Nanobody designs against a Nesterenkonia acylphosphatase

The target, an acylphosphatase (or one domain of it) from an unclassified Nesterenkonia: MSDSPPETSADQPSRDARLLRISGRVQGVTYRASAARQAQRIGVDGWVRNTPDGDVEALVSGEATAVEEFISWCWSGPRPARVDAVAEQIPSSQQLAELDVVRDPGENSAAPKFSVRR

The starting nanobody: QVQLVESGGGLVQAGDSLTLSCAASGRTSEILTIGWFRQHPGKEREFVASIRWSGSSTYYADSVKGRFTISRDDVKNMVYLQMNSLKPEDTAVYYCAASELIVRGTSASFYPYWGQGTQVTVSS

The predicted pose of the binder on its target:
Amino acid sequence: MSDSPPETSADQPSRDARLLRISGRVQGVTYRASAARQAQRIGVDGWVRNTPDGDVEALVSGEATAVEEFISWCWSGPRPARVDAVAEQIPSSQQLAELDVVRDPGENSAAPKFSVRR
Amino acid sequence: QVQLVESGGGLVQAGDSLTLSCAASGRTSEILTIGWFRQHPGKEREFVASIRWSGSSTYYADSVKGRFTISRDDVKNMVYLQMNSLKPEDTAVYYCAASELIVRGTSASFYPYWGQGTQVTVSS
């Protein structure tokens, strides 16, 4: 008698979200604009901003492999950047809900929505 | 809210081994990364090694790869740094540090919690 594994969502594309903090020489080097271009290419939603402490902060959401690809790019950054560290955490429920609201129901979701924030 | 206490430092000779311990207490349920940093006299703290709290992912500075091993005991809330083949240049105060973030890389600024440090002295 064979044991069947439980039917799970593991057979479907997994969704993921990360709040990222990037340190180094990352402000004033086109990091935010470059991140937005990468988000469009990879196909992730979210935003990117500079922090007062000199870091870059980003929220990224999408299919898990796309999210991991975006995080991988964050380590390179644009050519003028020097990235010292990348930190990840799970976004808050409020942060996730606010991102979902920005993408209206019924809106064409073929293109990702990723913004540069102040 | 998180307290870290290092132990196991001391005076050893070049080539010796030493194990440092870091005991974490307080609100540890939100800690995702524990790291070791060290500080040579008159210099800034430098990254040594880190480990994810809920996994086995480890990262090492190039200067210690192959000689140092970081590990954890999640039942005891302990993190260890096994230091083998010690050299005089390993002499420093060693600090345990913790973060609520999954931190990769060398930046101490992502670690808000720090122990008081333990001295390791390696004589030639």
């Amino acid at each position: 008698m064979s044991d069947s594994p439980p039917e799970t969502s593991a057979d479907q594309p997994s969704r993921d979200a990360r709040l990222l903090r990037i340190s180094g020489r990352v402000q004033g080097v086109t990091y935010r604009a470059s991140a937005a271009r990468q988000a469009q290419r990879i196909g992730v939603d979210g935003w990117v901003r500079n922090t007062p402490d000199g870091d870059v902060e980003a929220l990224v959401s999408g299919e898990a492999t796309a999210v991991e690809e975006f995080i991988s790019w964050c380590w390179s950054g644009p050519r003028p950047a020097r990235v010292d560290a990348v930190a990840e955490q799970i976004p808050s429920s409020q942060q996730l809900a606010e991102l979902d609201v920005v993408r209206d129901p019924g809106e064409n979701s073929a293109a990702p929505k990723f913004s540069v924030r102040r | 809210q998180v307290q870290l206490v290092e132990s196991g430092g001391g005076l050893v000779q070049a080539g010796d081994s030493l194990t440092l311990s870091c005991a974490a207490s307080g609100r540890t349920s939100e800690i995702l990364t524990i790291g070791w940093f060290r500080q040579h006299p008159g210099k800034e703290r430098e990254f040594v090694a880190s480990i994810r709290w809920s996994g086995s992912s480890t990262y090492y500075a190039d200067s210690v790869k192959g000689r140092f091993t970081i590990s954890r005991d999640d039942v005891k809330n302990m993190v260890y740094l096994q230091m083998n083949s010690l050299k005089p240049e390993d002499t420093a105060v060693y600090y345990c540090a913790a973060s609520e973030l999954i931190v990769r890389g060398t930046s101490a600024s992502f670690y808000p919690y720090w122990g008081q440090g333990t001295q390791v002295t390696v004589s030639s």

The site lies mainly on the target's β-strands, taking in Arg21 to Ser23, Asp55 and Asp84 to Gln89, with Trp75 contributed by a helix. The nanobody approaches through CDR3, whose Ile102, Arg104 and Thr106 make main-chain hydrogen bonds to the target's Glu88, Val86 and Asp84, respectively, in the manner of antiparallel strands. Nearby, the nanobody's Leu101 rests on Ala87 and Gln89, Ser107 hydrogen-bonds to Ser23, and Phe110 lies across the Arg21–Ser23 and Ala85–Ala87 segments.

All structures and outcomes here are computed predictions, and none comes from an experiment. Residues are numbered sequentially along each chain, without an antibody numbering scheme. Every change is made in the nanobody and judged against the baseline, the best design up to that point.

1. With S29D in CDR1 and Y59F in CDR2 together, predicted affinity is higher. Neither position holds a steady contact with the target before or after, and the only difference at the interface is that the nanobody's Phe110 loses touch with the target's Val86. One change adds a negative charge and the other removes a hydroxyl, but the contacts do not explain the gain, and neither change can be credited alone. Both enter the baseline.

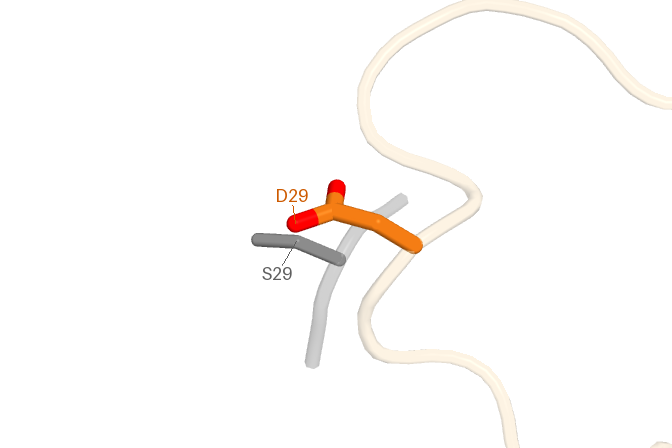
The S29D change, with the old side chain in gray and the new one in orange; target residues, blue in the close-ups, are too distant to appear here. The close-ups each come from a single predicted structure, whose polar contacts are dashed; the description keeps to bonds found in a majority of the models.

2. G105T, in CDR3, ranks far lower. Gly105 only grazes the target's Trp75, Asp84 and Ala85, yet with threonine the complex can no longer be modelled reliably. The glycine sits between two residues that pair with the target's backbone, so a β-branched side chain may crowd that pairing or disfavor the conformation it needs.

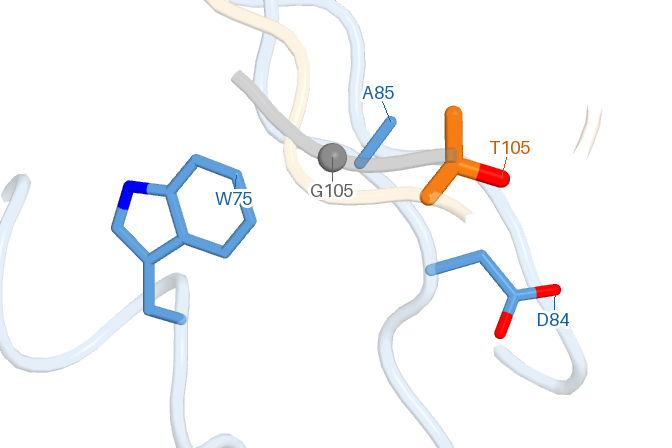
G105T beside the target's Trp75, Asp84 and Ala85.

3. L101M raises the predicted affinity. Methionine lies against the same target residues as leucine, Ala87 and Gln89, while the nanobody's Phe110 picks up a contact with Ile22, one also seen in the starting design. A longer, unbranched and still nonpolar side chain may settle more comfortably on this patch, though the contacts hardly distinguish the two. Met101 is carried forward.

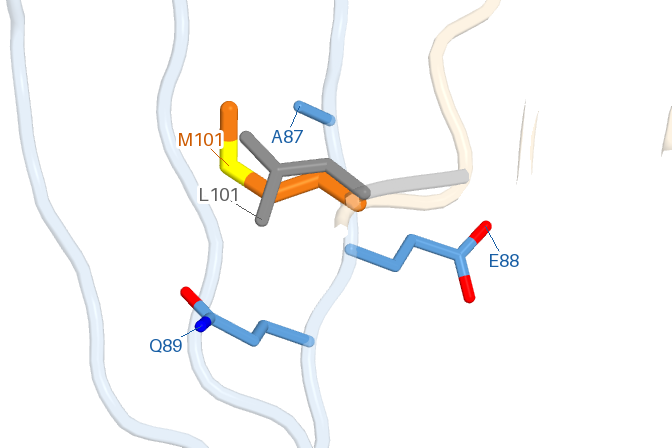
L101M with the target's Ala87, Glu88 and Gln89.

4. Predicted affinity is much lower with T106L. In the baseline, Thr106 holds the target's Asp84 through its main chain and also through a hydrogen bond from its side chain to the Asp84 backbone. Leucine keeps the main-chain bond but has no hydroxyl for the other. Leaving that backbone group without its partner is a plausible source of the penalty.

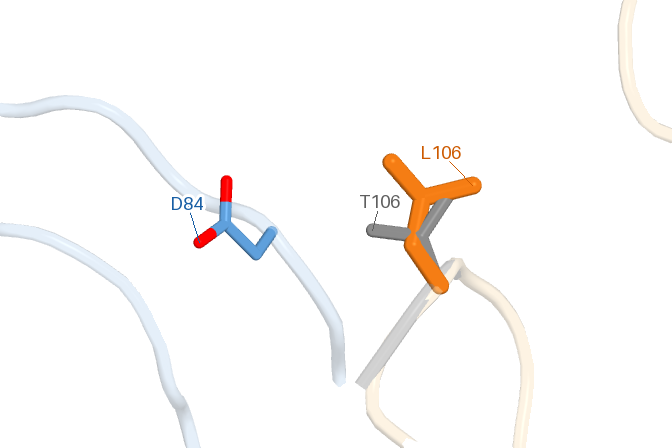
T106L next to the target's Asp84.

5. The G105S design ranks far below the baseline. Glycine's light touch on the target's Trp75, Asp84 and Ala85 gives way to a complex with no dependable placement. Serine is small and has no branch, so threonine's branching cannot be the whole problem. Even a β-carbon may be too much here.

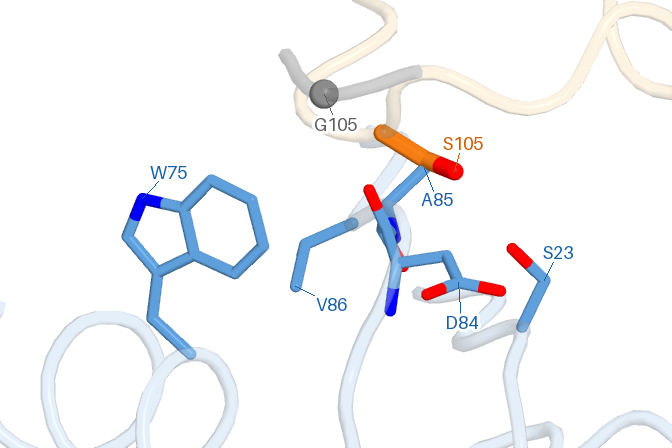
G105S laid onto the earlier design's pose, with the target's Ser23, Trp75 and Asp84 to Val86.

6. R104L lowers the predicted affinity sharply. Arg104 leans against the target's Trp75 while its main chain bonds to Val86, and with leucine the nanobody's position becomes uncertain. Arginine can lay a long chain and a flat, charged end along an indole ring. A shorter, branched hydrocarbon is apparently a poor substitute, although there is no trustworthy structure to show why.

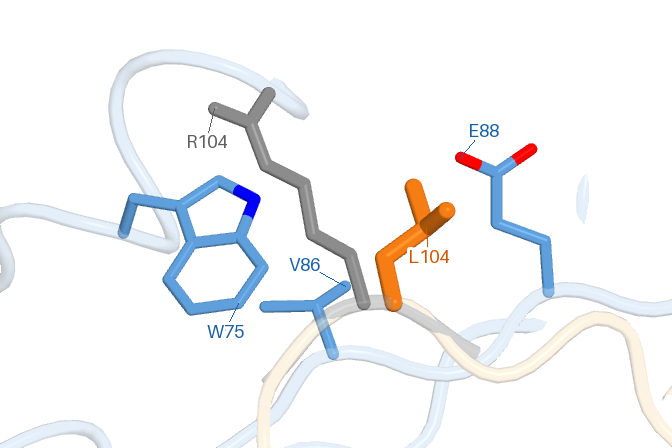
R104L near the target's Trp75, Val86 and Glu88.

7. For G105Y, predicted affinity is far lower. Tyrosine might in principle stack with the target's Trp75, which the glycine just reaches, but no convincing binding mode emerges. The ring probably has nowhere to go while CDR3 stays paired with the strand carrying Asp84 and Ala85.

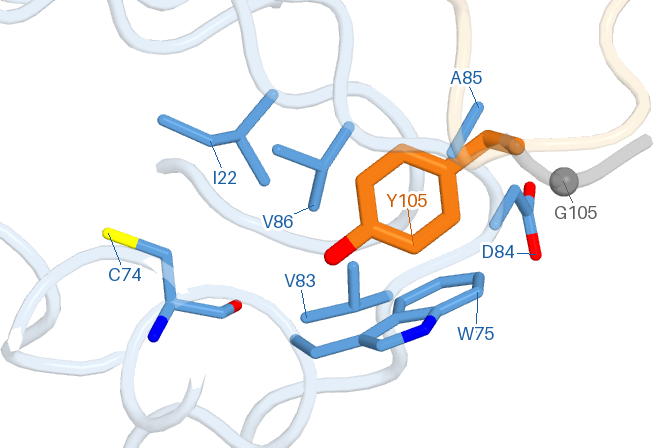
G105Y superimposed on the earlier design's pose, among target residues including Ile22, Trp75 and Val83 to Val86.

8. M101E ranks much lower. Glutamate keeps methionine's contacts with the target's Ala87 and Gln89 and adds a salt bridge to Arg21, and the nanobody's Phe110 regains Val86. On contacts alone this would look like an improvement. One reading is that stripping water from a carboxylate on this patch costs more than the salt bridge returns, so that a nonpolar side chain suits it better.

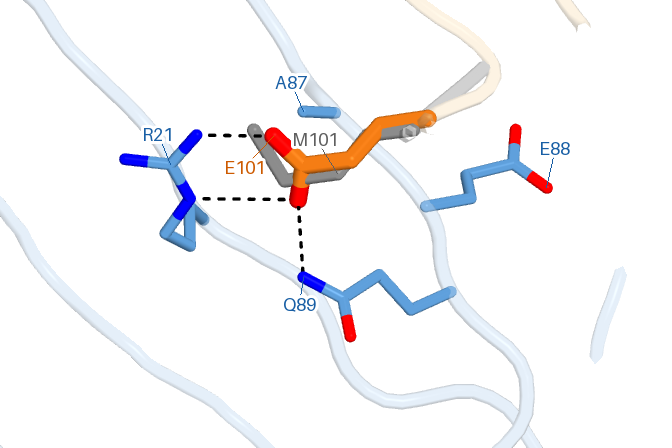
M101E with the target's Arg21 and Ala87 to Gln89.

9. F110V gives a lower predicted affinity. In the baseline, Phe110 spreads over the target's Arg21, Ile22, Ser23, Asp55, Ala85 and Ala87, of which valine reaches only Arg21. The nanobody shifts, bringing its Met101 against Arg21 and Glu88 and its Val103 against Ala87. These new contacts seem not to make up for the surface left uncovered by the shorter side chain.

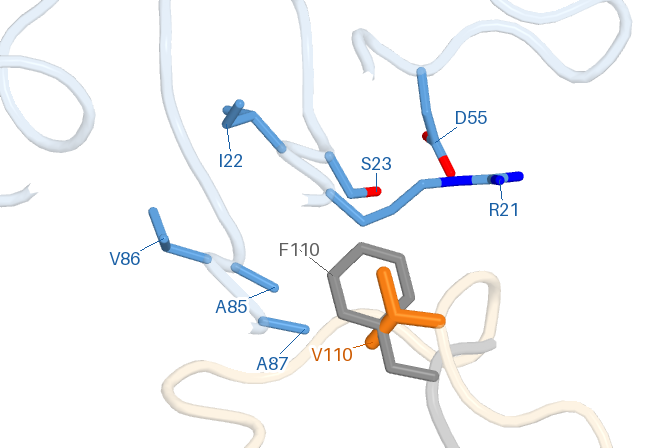
F110V facing the target's Arg21 to Ser23, Asp55 and Ala85 to Ala87.

10. With F110H the design ranks far lower. The broad contact that phenylalanine makes across the target's strands is replaced by a complex too uncertain to interpret. Histidine keeps a flat ring, so that feature alone is evidently not enough. Its smaller ring carries nitrogens with fixed hydrogen-bonding directions, which may find no suitable partners here.

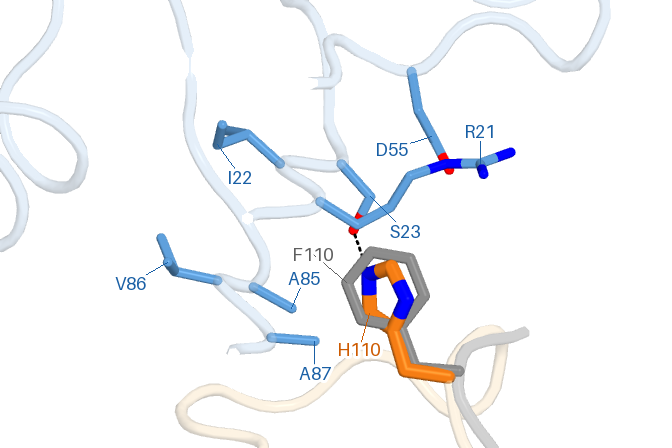
F110H with the target's Arg21 to Ser23, Asp55 and Ala85 to Ala87.

11. G105L brings a large drop in predicted affinity. Where glycine skims the target's Trp75, Asp84 and Ala85, leucine leaves the nanobody without a reliable position. Small polar, β-branched, aromatic and aliphatic replacements all behave alike, which suggests that this position needs either the absence of a side chain or glycine's backbone freedom.

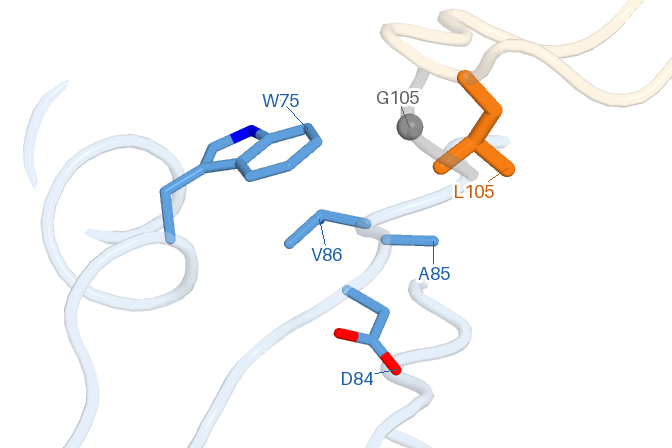
G105L beside the target's Trp75 and Asp84 to Val86.

12. R104N and T106S, made together, rank far lower. Asn104 keeps arginine's contact with the target's Trp75 and the main-chain bond to Val86. Ser106 keeps the main-chain bond to Asp84 but loses the side-chain bond, despite having a hydroxyl. Threonine's methyl may help to orient that group, which would fit the loss of the same bond with leucine, but the penalty cannot be divided between the two changes.

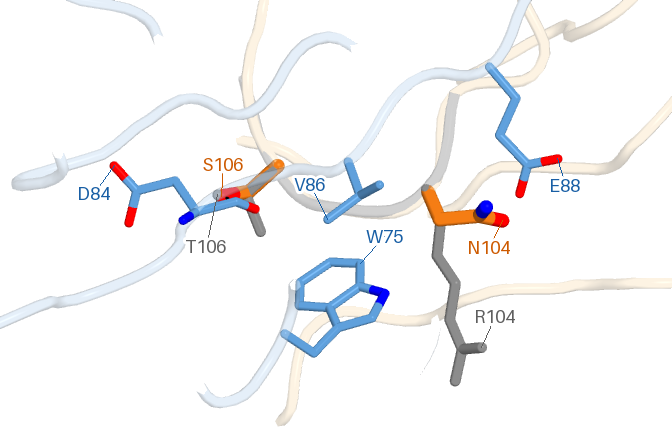
R104N and T106S, with the old binder laid onto the new pose, near the target's Trp75, Asp84, Val86 and Glu88.

13. Predicted affinity is lower for I102H. Both side chains leave the main-chain hydrogen bond to the target's Glu88 intact, so the contacts offer no explanation. Isoleucine favors an extended backbone more than histidine does, and may help to hold this end of CDR3 in shape for pairing.

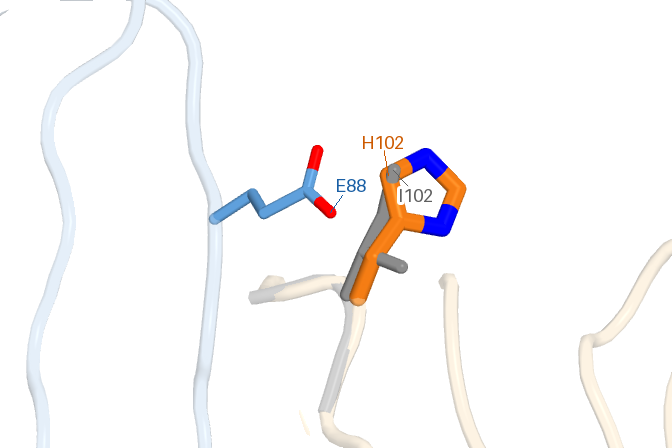
I102H next to the target's Glu88.

14. The combination of I102V and F110Y ranks lower. Val102 retains the main-chain bond to the target's Glu88 and also rests against that residue. Tyr110 covers phenylalanine's patch apart from Ile22, and adds hydrogen bonds to Asp55 and the Ser23 backbone, while the nanobody's Ser107 loses its bond to Ser23. The new bonds may come at the expense of the existing arrangement, but either change could be responsible for the result.

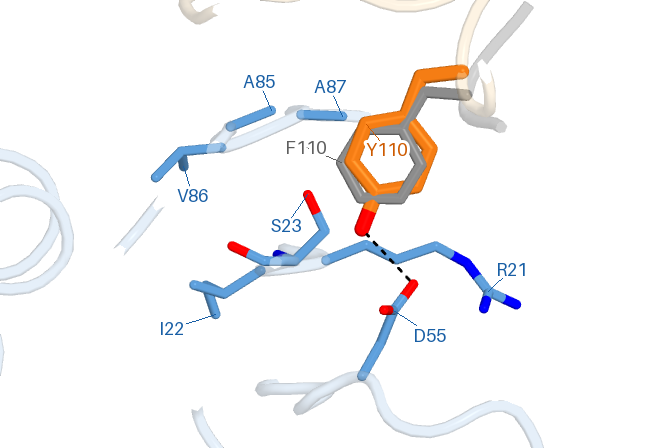
The F110Y change among the target's Arg21 to Ser23, Asp55 and Ala85 to Ala87.

15. F110Q leaves the predicted affinity about the same. Glutamine covers less than phenylalanine, touching the target's Arg21, Ser23 and Ala85, but it hydrogen-bonds to Ser23 and the Arg21 backbone. Elsewhere in the nanobody, Glu100 gains a hydrogen bond with Gln89 involving the backbone, Met101 meets Arg21 and Glu88, and Ser107 lets go of Ser23. A flexible amide appears able to trade nonpolar coverage for polar contacts in a way histidine cannot. With no gain, the baseline keeps Phe110.

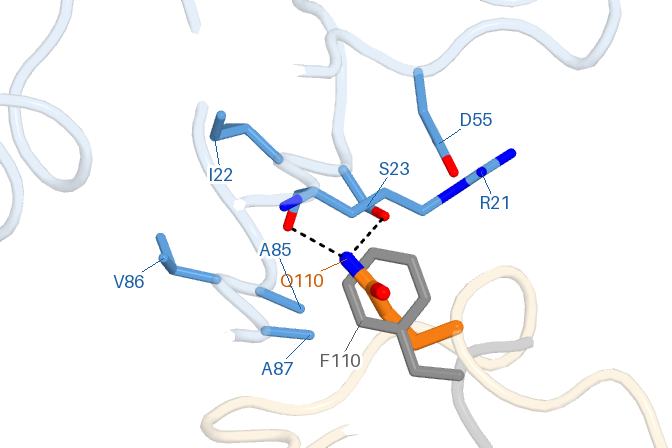
F110Q with the target's Arg21 to Ser23, Asp55 and Ala85 to Ala87.

16. S107H ranks far below the baseline. Ser107 makes a hydrogen bond to the target's Ser23, whereas the histidine design yields no credible arrangement of the two proteins. An imidazole is probably too bulky to take the place of a small hydroxyl so close to the target's strands.

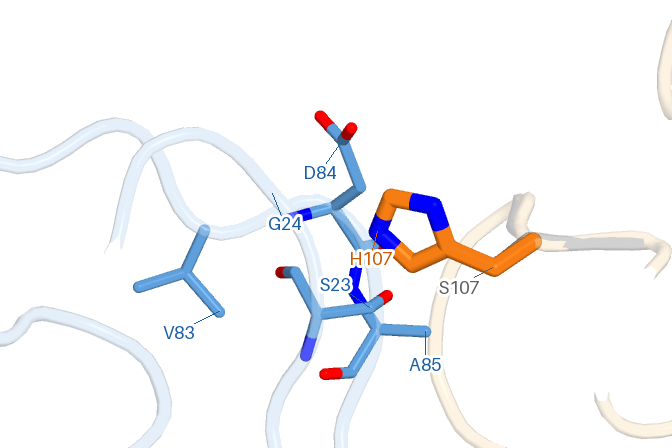
S107H laid onto the earlier design's pose, near the target's Ser23, Gly24 and Val83 to Ala85.

17. With S107T, predicted affinity is higher. Threonine preserves serine's hydrogen bond to the target's Ser23 and adds van der Waals contact with the same residue, although the nanobody's Phe110 loses Ile22. The extra methyl likely fills a little space without displacing the hydroxyl. Thr107 joins the baseline.

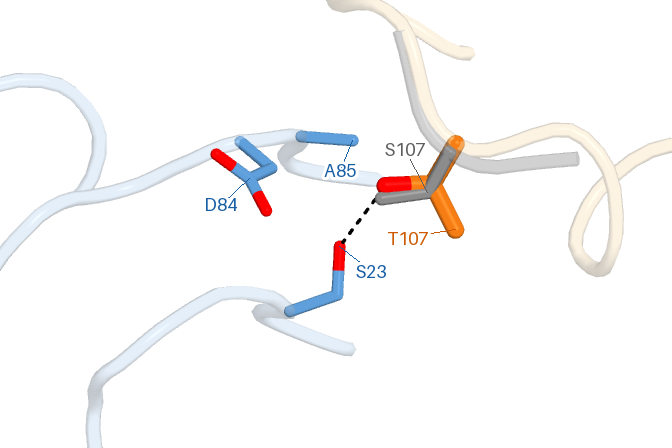
S107T with the target's Ser23, Asp84 and Ala85.

18. R104A ranks lower. Like arginine, alanine touches the target's Trp75 and makes the main-chain bond to Val86, but a methyl can presumably cover much less of the ring. The penalty is milder than with leucine, though against a newer baseline, so side-chain length alone does not account for this position. An ill-fitting group may be more disruptive than a small one.

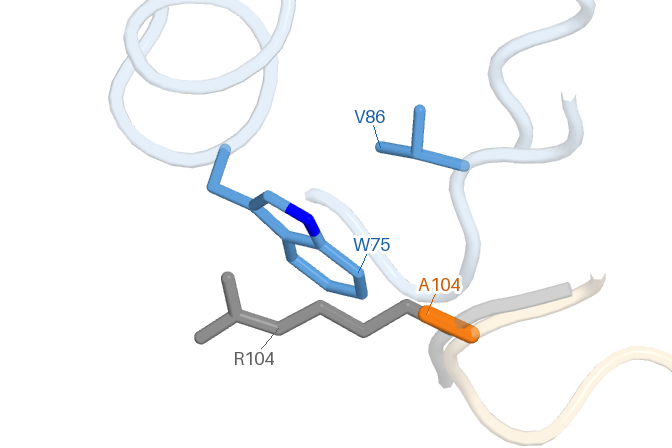
R104A beside the target's Trp75 and Val86.

The best design overall is design 17, which carries S29D, Y59F, L101M and S107T and ranks far higher than the starting nanobody. Its interface is predicted with confidence and keeps the original backbone pairing. In this model, the nanobody's Phe59 also rests against the target's Trp75, a contact that was not steady when the change was introduced.

Its sequence is: QVQLVESGGGLVQAGDSLTLSCAASGRTDEILTIGWFRQHPGKEREFVASIRWSGSSTFYADSVKGRFTISRDDVKNMVYLQMNSLKPEDTAVYYCAASEMIVRGTTASFYPYWGQGTQVTVSS

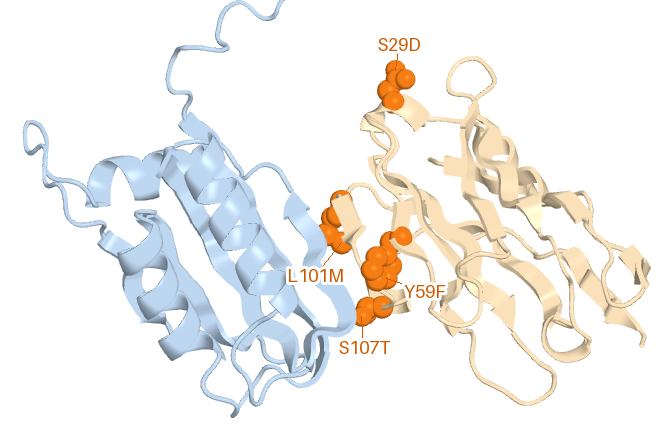
The final complex, with the target in pale blue, the nanobody in pale orange and the side chains that differ from the start as orange spheres.

For this target, the predictions favor a CDR3 that runs along the Asp84–Glu88 strand, making main-chain bonds from nanobody positions 102, 104 and 106. Within that stretch they prefer isoleucine at 102, arginine at 104 against the target's Trp75, glycine at 105, and threonine at 106, whose hydroxyl can reach the Asp84 backbone. On either side, they favor a flexible nonpolar methionine at 101 over Ala87 and Gln89, and a small hydroxyl-bearing residue at 107 facing Ser23, with threonine ahead of serine. Position 110 is best served by a side chain that spans the neighboring strands, either phenylalanine or, about equally, a hydrogen-bonding glutamine. Asp29 and Phe59 are supported only as a pair.

The predictions disfavor every side chain tried at 105, glutamate at 101, leucine or alanine at 104, leucine at 106, valine at 110, and histidine at 102, 107 or 110. None of the designs that add a salt bridge or new hydrogen bonds ranks higher, and the gains come with conservative CDR3 changes that keep the existing pairing in place.